A minibinder against a bacterial lactoylglutathione lyase family enzyme

The starting design was a helical minibinder of 72 residues, set against the strands and loops of a bacterial catechol 2,3-dioxygenase-like enzyme of the lactoylglutathione lyase family. All structures and binding effects described here were computed, not measured.

Target sequence: MLDHMTFRVTDISRAKTFYSAALAPLGYSLCFEGNFGSNIVGFAYPDAAEPDGKKADVWFIDGPSPYGGPPSTSGCHLAWRAQNRAQVDAFYRAAMAAGAKDNGAPGLRPDYHANYYGAFVIDPEGNNIEAVCHLPE

Starting binder sequence: SEERKRRMREIAEAFVEALRRRRAGDPDAVLIDEEEVRPQGSTFYQILELAAKLDVPLDTLRRALLQFIDSQ

The two are predicted to dock like this:
């Protein structure tokens, strides 16, 4: 399992706005916004096992990379697992309303497997972001 | 809780001091004591891990950490 991921972005306000909208249907909320020389936003989902009831596992940061490399994360494909098909639908609607580029409306993908229900958008940095439900409903 | 915030402030001050020592050439300075930090939650732990990797003036970092803690 992944513990956390941090993405570099060119526009932190745009990333905050986009991901606040897109991840909310999947149970996420903003858990951190601050400036450590670079601007940082973090998102968490509910997790009763955590002392503060939430797990912060996806982060966005602007400014120069301390590791070298390009100034922003792009061309990645990430998929969030949804608990039901309605969450996939709501993810797509929220992401498109927030300005995503369409990359595949919600629907079955039987070429993958019978219950694969996914939606795909391109985020402001050019990443392919997916929500997927593997359940029949 | 005020007790959790008090512990977080203590951890934040120790972290900034450890980072100062690391930058001054002490490679053995311990930045994050996982057993003290993890009970405060993943957000705080992750914030400290991110801060440790950044080249940030210590005063800027300290203010940002205390501001976050105060918002908890």
């Amino acid at each position: 399992m992944l513990d956390h991921m941090t993405f570099r972005v060119t526009d932190i306000s745009r990333a905050k706005t986009f991901y606040s909208a897109a991840l909310a249907p999947l149970g996420y909320s903003l858990c951190f916004e601050g400036n450590f020389g670079s601007n940082i936003v973090g998102f968490a989902y509910p997790d009763a096992a955590e002392p503060d009831g939430k797990k912060a596992d996806v982060w966005f940061i602007d400014g120069p990379s301390p590791y070298g490399g390009p100034p922003s994360t792009s061309g990645c494909h990430l998929a969030w697992r949804a608990q039901n098909r309605a969450q996939v639908d709501a993810f797509y609607r929220a992401a498109m309303a927030a300005g995503a580029k369409d990359n595949g409306a919600p629907g079955l993908r039987p070429d993958y497997h019978a219950n694969y229900y996914g939606a795909f958008v391109i985020d402001p940095e050019g990443n392919n972001i997916e929500a997927v439900c593997h359940l029949p409903e | 809780s005020e007790e959790r915030k008090r512990r977080m402030r203590e951890i934040a001050e120790a972290f900034v001091e450890a980072l100062r020592r690391r930058r001054a050439g002490d490679p053995d300075a311990v930045l994050i004591d996982e057993e003290e930090v993890r009970p405060q939650g993943s957000t705080f732990y992750q914030i400290l891990e991110l801060a440790a990797k950044l080249d940030v003036p210590l005063d800027t970092l300290r203010r940002a950490l205390l501001q976050f803690i105060d918002s908890q």

The binder faced the target with helix 3, helix 4 and the loop between them. Its I47, A51, L54, V56, L61, A64 and L65 gathered around target F36, while I47 and F68 met target F32. Along helix 3, S42 hydrogen-bonded to the backbone of target K54 and A56, Q46 bonded to target H4 and A56, L50 rested on target W59, and K53 lay against target Y67. Below, residues belong to the binder unless marked as the target's.

In step 1, the binder carrying S42E and V56I was predicted to interact more weakly than the starting design, which remained the current lead. S42 had bonded to the target backbone and V56 had touched target F36, but the variant could not be placed reliably on the target. There were therefore no new contacts to show which mutation was responsible.

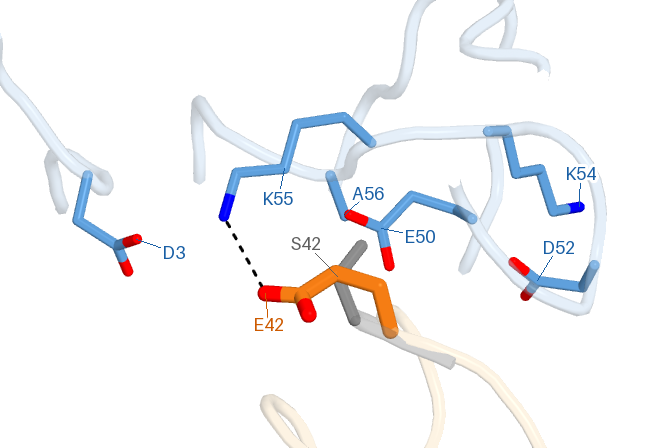
S42E is shown with the old side chain in gray, the new one in orange, and target residues including K54, K55 and A56 in blue. In every panel, a dashed line is a polar contact in that particular model; only those that persist from model to model count as bonds in the text.

For step 2, R4K with L65Y, predicted affinity showed no real departure from the current lead. Lysine at position 4 only grazed target D52, as arginine had. Tyrosine took over leucine's contact with target F36, suggesting that position 65 had room for a ring.

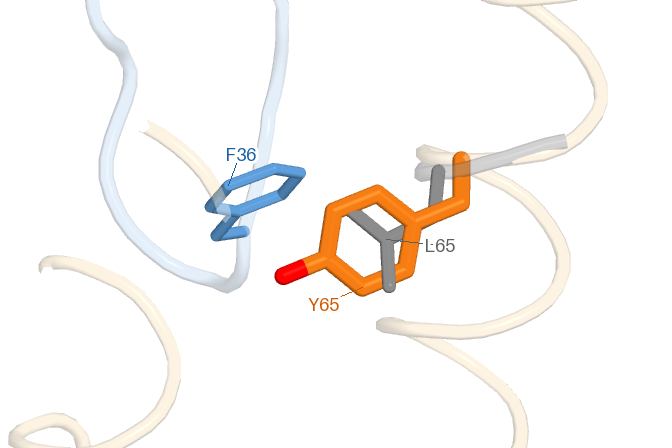
L65Y is shown beside target F36.

The step 3 mutant, R4I with L54P, roughly preserved modelled binding. Isoleucine at position 4 made no lasting contact. Proline kept leucine's contact with target F36 but lost target I61, while S42 traded its bonds to the target backbone for bonds to target E50. Neither mutation was kept.

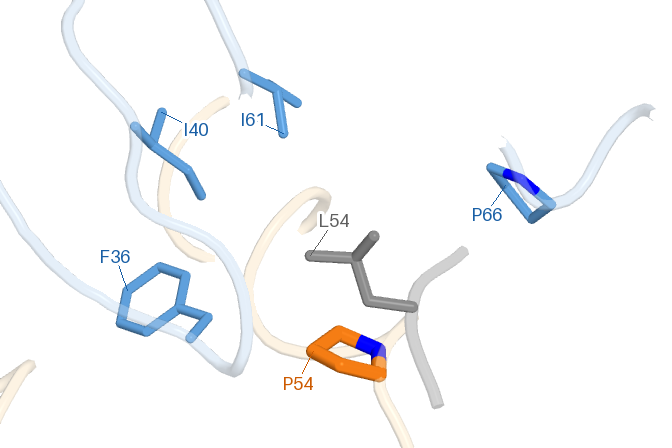
L54P is shown with target F36, I40, I61 and P66.

In step 4, computed binding strength for S42Y with K53Q seemed level with the current lead. Tyrosine gave up serine's bonds to target K54 and A56 but formed others with target D3, H4 and D52, which may have compensated. Glutamine hydrogen-bonded to target Y67, where lysine had simply rested. The lead did not change.

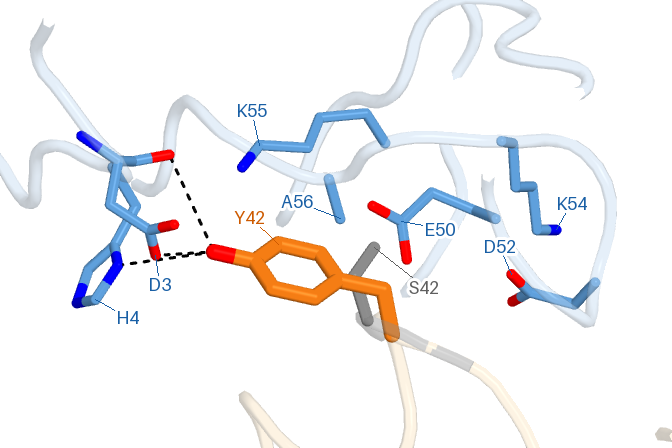
S42Y is shown among target D3, H4, E50, D52, K55 and A56.

The predicted verdict on step 5, K53E with F68W, was improved binding, and this variant became the current lead. Glutamate both lay against target Y67 and hydrogen-bonded to it, a natural pairing of carboxylate and hydroxyl. Tryptophan kept the contact with target F32 and offered a broader aromatic face. Either mutation, or both, could have supplied the gain.

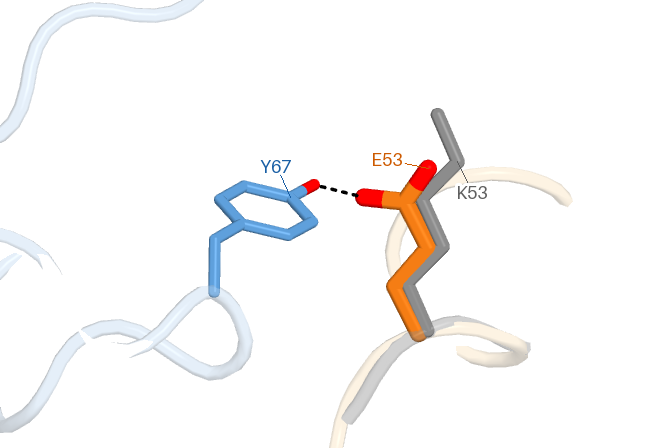
K53E is shown beside target Y67.

Carrying L61I and L65F in step 6, the binder formed a stronger predicted interaction than the current lead, and both mutations were carried forward. Each position touched target F36 before and after. Elsewhere, T43 reached target F32 and I47 reached target I40, while L54 lost target I61 and V56 eased away from target F36. The reshaped hydrophobic surface may have seated the binder more favorably.

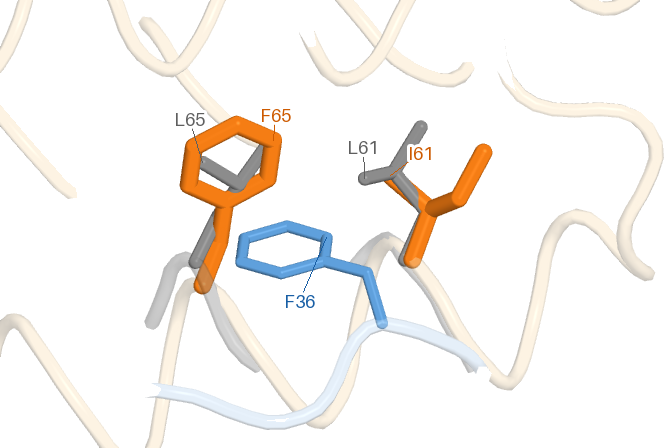
L61I and L65F are shown with target F36.

For step 7, E53V with L54I, predicted affinity declined from the current lead. Valine could not reproduce glutamate's hydrogen bond and only brushed target P66 and Y67. Isoleucine still met target F36, as leucine had. Losing the hold on target Y67 was a plausible cause, although the paired mutations left this unresolved.

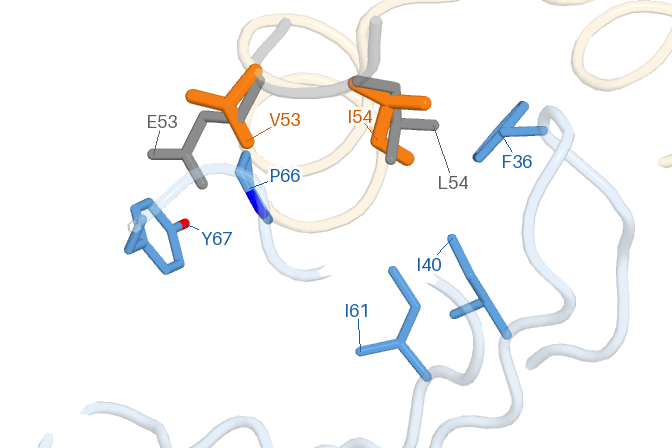
E53V and L54I are shown with target F36, I40, I61, P66 and Y67.

The step 8 mutant, S42Q alone, showed diminished binding in the model. Glutamine leaned on target K55 and A56 and kept the backbone bond to the latter, but lost serine's bond to target K54. T43 also came away from target F32. The longer side chain apparently recovered too little to pay for what it disturbed.

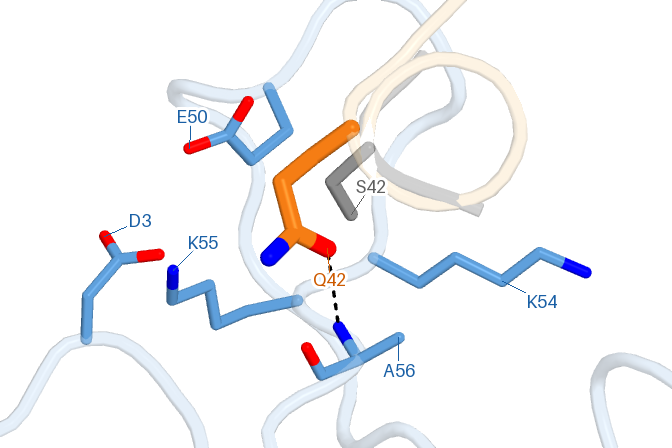
S42Q is shown near target K54, K55 and A56.

In step 9, computed binding strength for G41F with A64V seemed lower than for the current lead. Glycine had sat at the fringe of target P51 and D52, and alanine against target F36. Both mutations added bulk, so crowding was possible, but the model produced no trustworthy arrangement in which to check that idea.

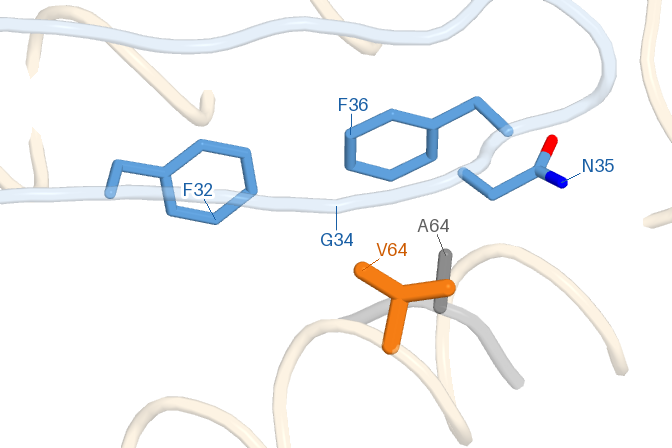
A64V is shown with target F32, G34, N35 and F36.

The verdict on step 10, P39M with E49L, was that predicted binding worsened. Before and after, these positions only skimmed target P51 and H4, respectively. Between them, however, S42 lost its bond to target K54, and Q46 exchanged bonds to target A56 and W59 for bonds to target D3 and H4. The cost may thus have been indirect.

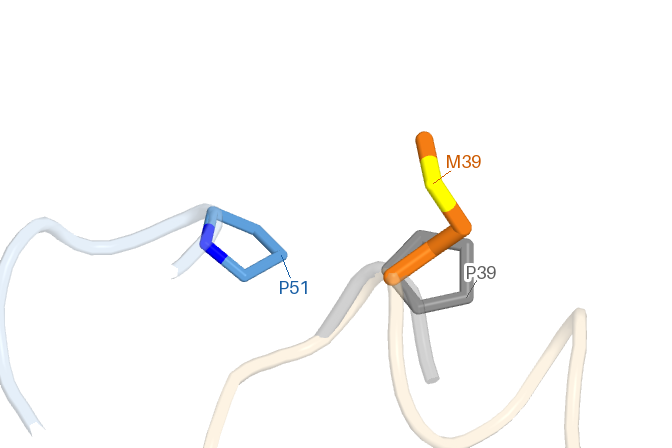
P39M is shown beside target P51.

Carrying E53Y and L54K in step 11, the binder was predicted to hold the target more weakly than the current lead did. Tyrosine lost glutamate's bond to target Y67 and found no consistent partner. Lysine still touched target F36 but brought a positive charge close to target R8. Both the missing bond and charge repulsion could have contributed.

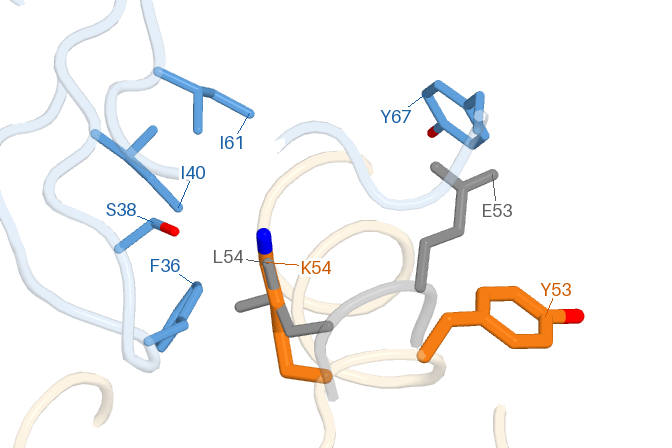
E53Y and L54K are shown with target F36, S38, I40, I61 and Y67.

For step 12, E53W with W68I, expected affinity fell below that of the current lead. Tryptophan at position 53 lay against target Y67 without glutamate's hydrogen bond. Isoleucine at position 68 kept target F32 and also reached target F36, but lacked an aromatic face. The added contact seemingly could not offset one or both of those losses.

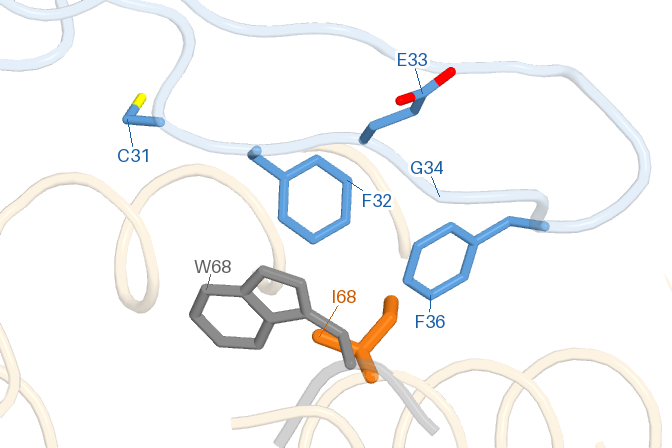
W68I is shown near target C31, F32 and F36.

The step 13 mutant, V56G, showed greatly enhanced predicted binding and became the current lead. Valine had been only marginally in touch with target F36, and glycine was similarly light against target F36 and G37. Around it, Q46 regained a bond to target H4, L50 reached target I61 and L54 reached target I40, although T43 lost target F32 and I47 lost target I40. Because the mutation came alone, the credit was its own. Glycine permits backbone angles and close approaches that valine resists, so it may have let the loop settle more comfortably against the target.

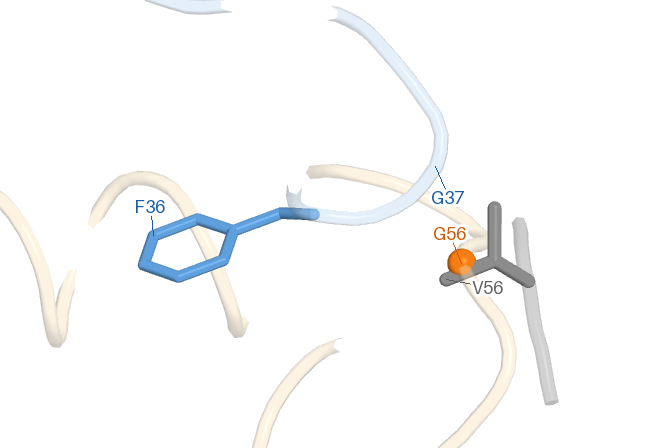
V56G is shown beside target F36 and G37.

In step 14, modelled binding strength for A64T seemed level with the current lead, and the mutation was not kept. Threonine extended alanine's contact with target F36 to target F32, G34 and N35, and bonded to the backbone of target N35. G56 also gained a backbone bond with target F36. These richer contacts did not explain the flat result.

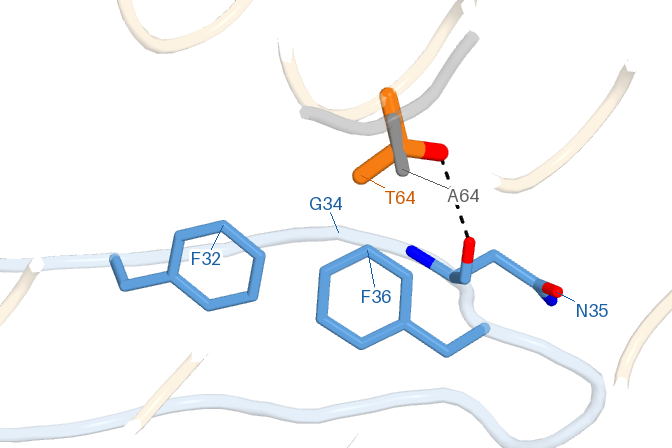
A64T is shown with target F32, G34, N35 and F36.

The predicted verdict on step 15, T43Y with W68I, was much worse binding. Threonine had touched target C31, whereas tyrosine bonded to its backbone and spread across target F32, D52, K54, A56 and W59. Isoleucine kept target F32 but lost the bond that W68 made to the backbone of target C31 in the current lead. W68I had now appeared in two losing variants, though never alone, and the bulky tyrosine may also have strained the fit.

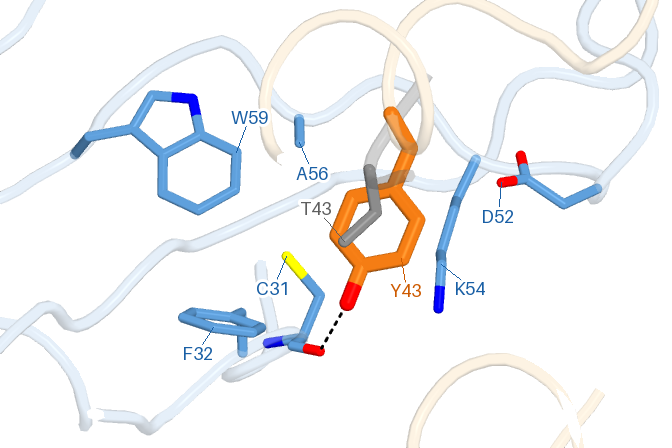
T43Y is shown among target C31, F32, D52, K54, A56 and W59.

Carrying T60Q in step 16, the binder formed a predicted interaction that about matched the current lead's, so threonine stayed. Glutamine replaced a simple contact with target N35 by a hydrogen bond. Polar groups must give up water to pair with each other, which may be why the bond brought no clear benefit.

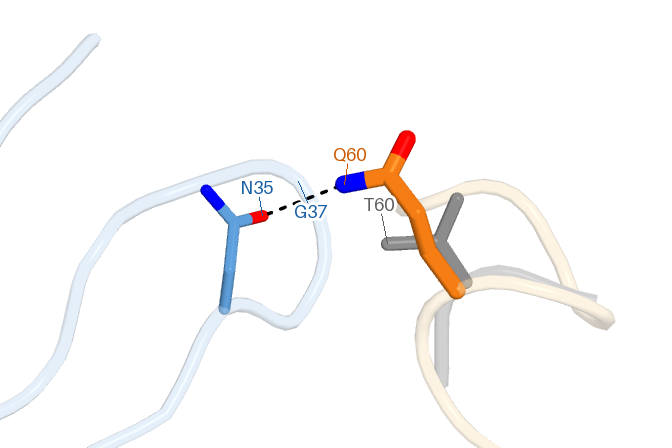
T60Q is shown near target N35 and G37.

For step 17, L54M with I61Y, computed affinity scarcely departed from the current lead, which was retained. Methionine preserved leucine's contacts with target F36, I40 and I61 but lost target P66. Tyrosine stayed against target F36 and added a bond to its backbone. Both appeared to be workable substitutes, with no net advantage as a pair.

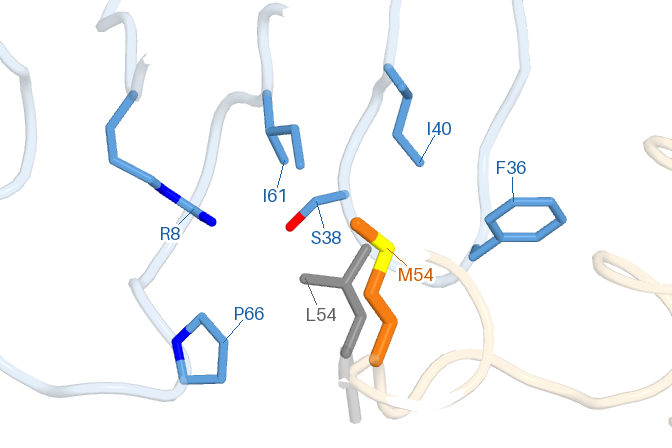
L54M is shown with target F36, I40, I61 and P66.

The step 18 mutant, A64N with F65L, showed enhanced predicted binding and became the current lead. Asparagine kept alanine's contact with target F36, added target G34 and N35, and bonded to the backbone of target N35. Position 65 returned to its original leucine, still against target F36. S42 switched to target E50, but that had also happened in variants that did not improve. Since A64T had made a similar backbone bond without benefit, the bond alone was an unlikely explanation, and the gain belonged to the pair.

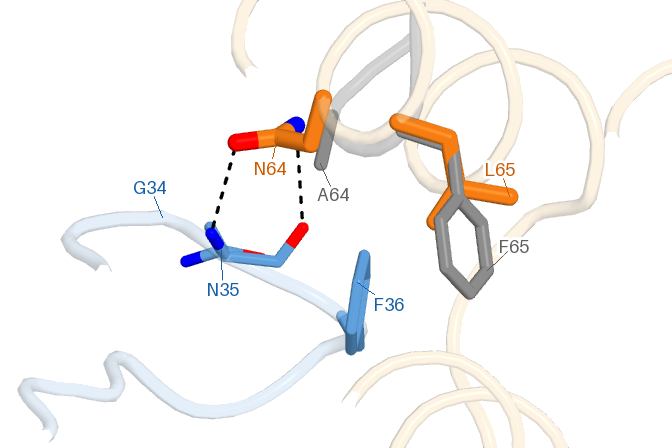
A64N and F65L are shown with target G34, N35 and F36.

This variant was the best of the series and was predicted to bind far better than the starting design. It differed from the start by K53E, V56G, L61I, A64N and F68W, and its interface was modelled with confidence.

Final binder sequence: SEERKRRMREIAEAFVEALRRRRAGDPDAVLIDEEEVRPQGSTFYQILELAAELDGPLDTIRRNLLQWIDSQ

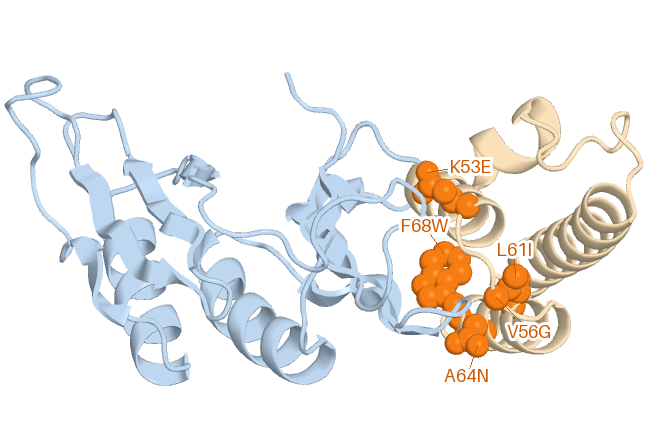
The final complex is shown with the target in pale blue, the binder in pale orange, and side chains that differ from the start as orange spheres.

Overall, the predictions favored a hydrophobic pocket around target F36, built from binder I47, L50, A51, L54, I61 and L65, with some freedom of shape at positions 54, 61 and 65. Glycine at loop position 56 had the clearest individual support, and in the final design its backbone bonded to that of target F36. On the evidence of paired mutations, the predictions also favored glutamate at 53 to bond with target Y67, tryptophan at 68 to cover target F32 and bond to target C31, and asparagine at 64 alongside leucine at 65. At the other end of the interface, polar S42 and Q46 supplied hydrogen bonds, with the compact T43 beside them.

The predictions disfavored glutamine at 42 and, less certainly because the mutations came in pairs, glutamate at 42, valine or aromatics at 53, a positive charge at 54 near target R8, isoleucine at 68, and large rings at 41 or 43. Extra contacts alone were a poor guide, since several variants gained them with no improvement in predicted binding.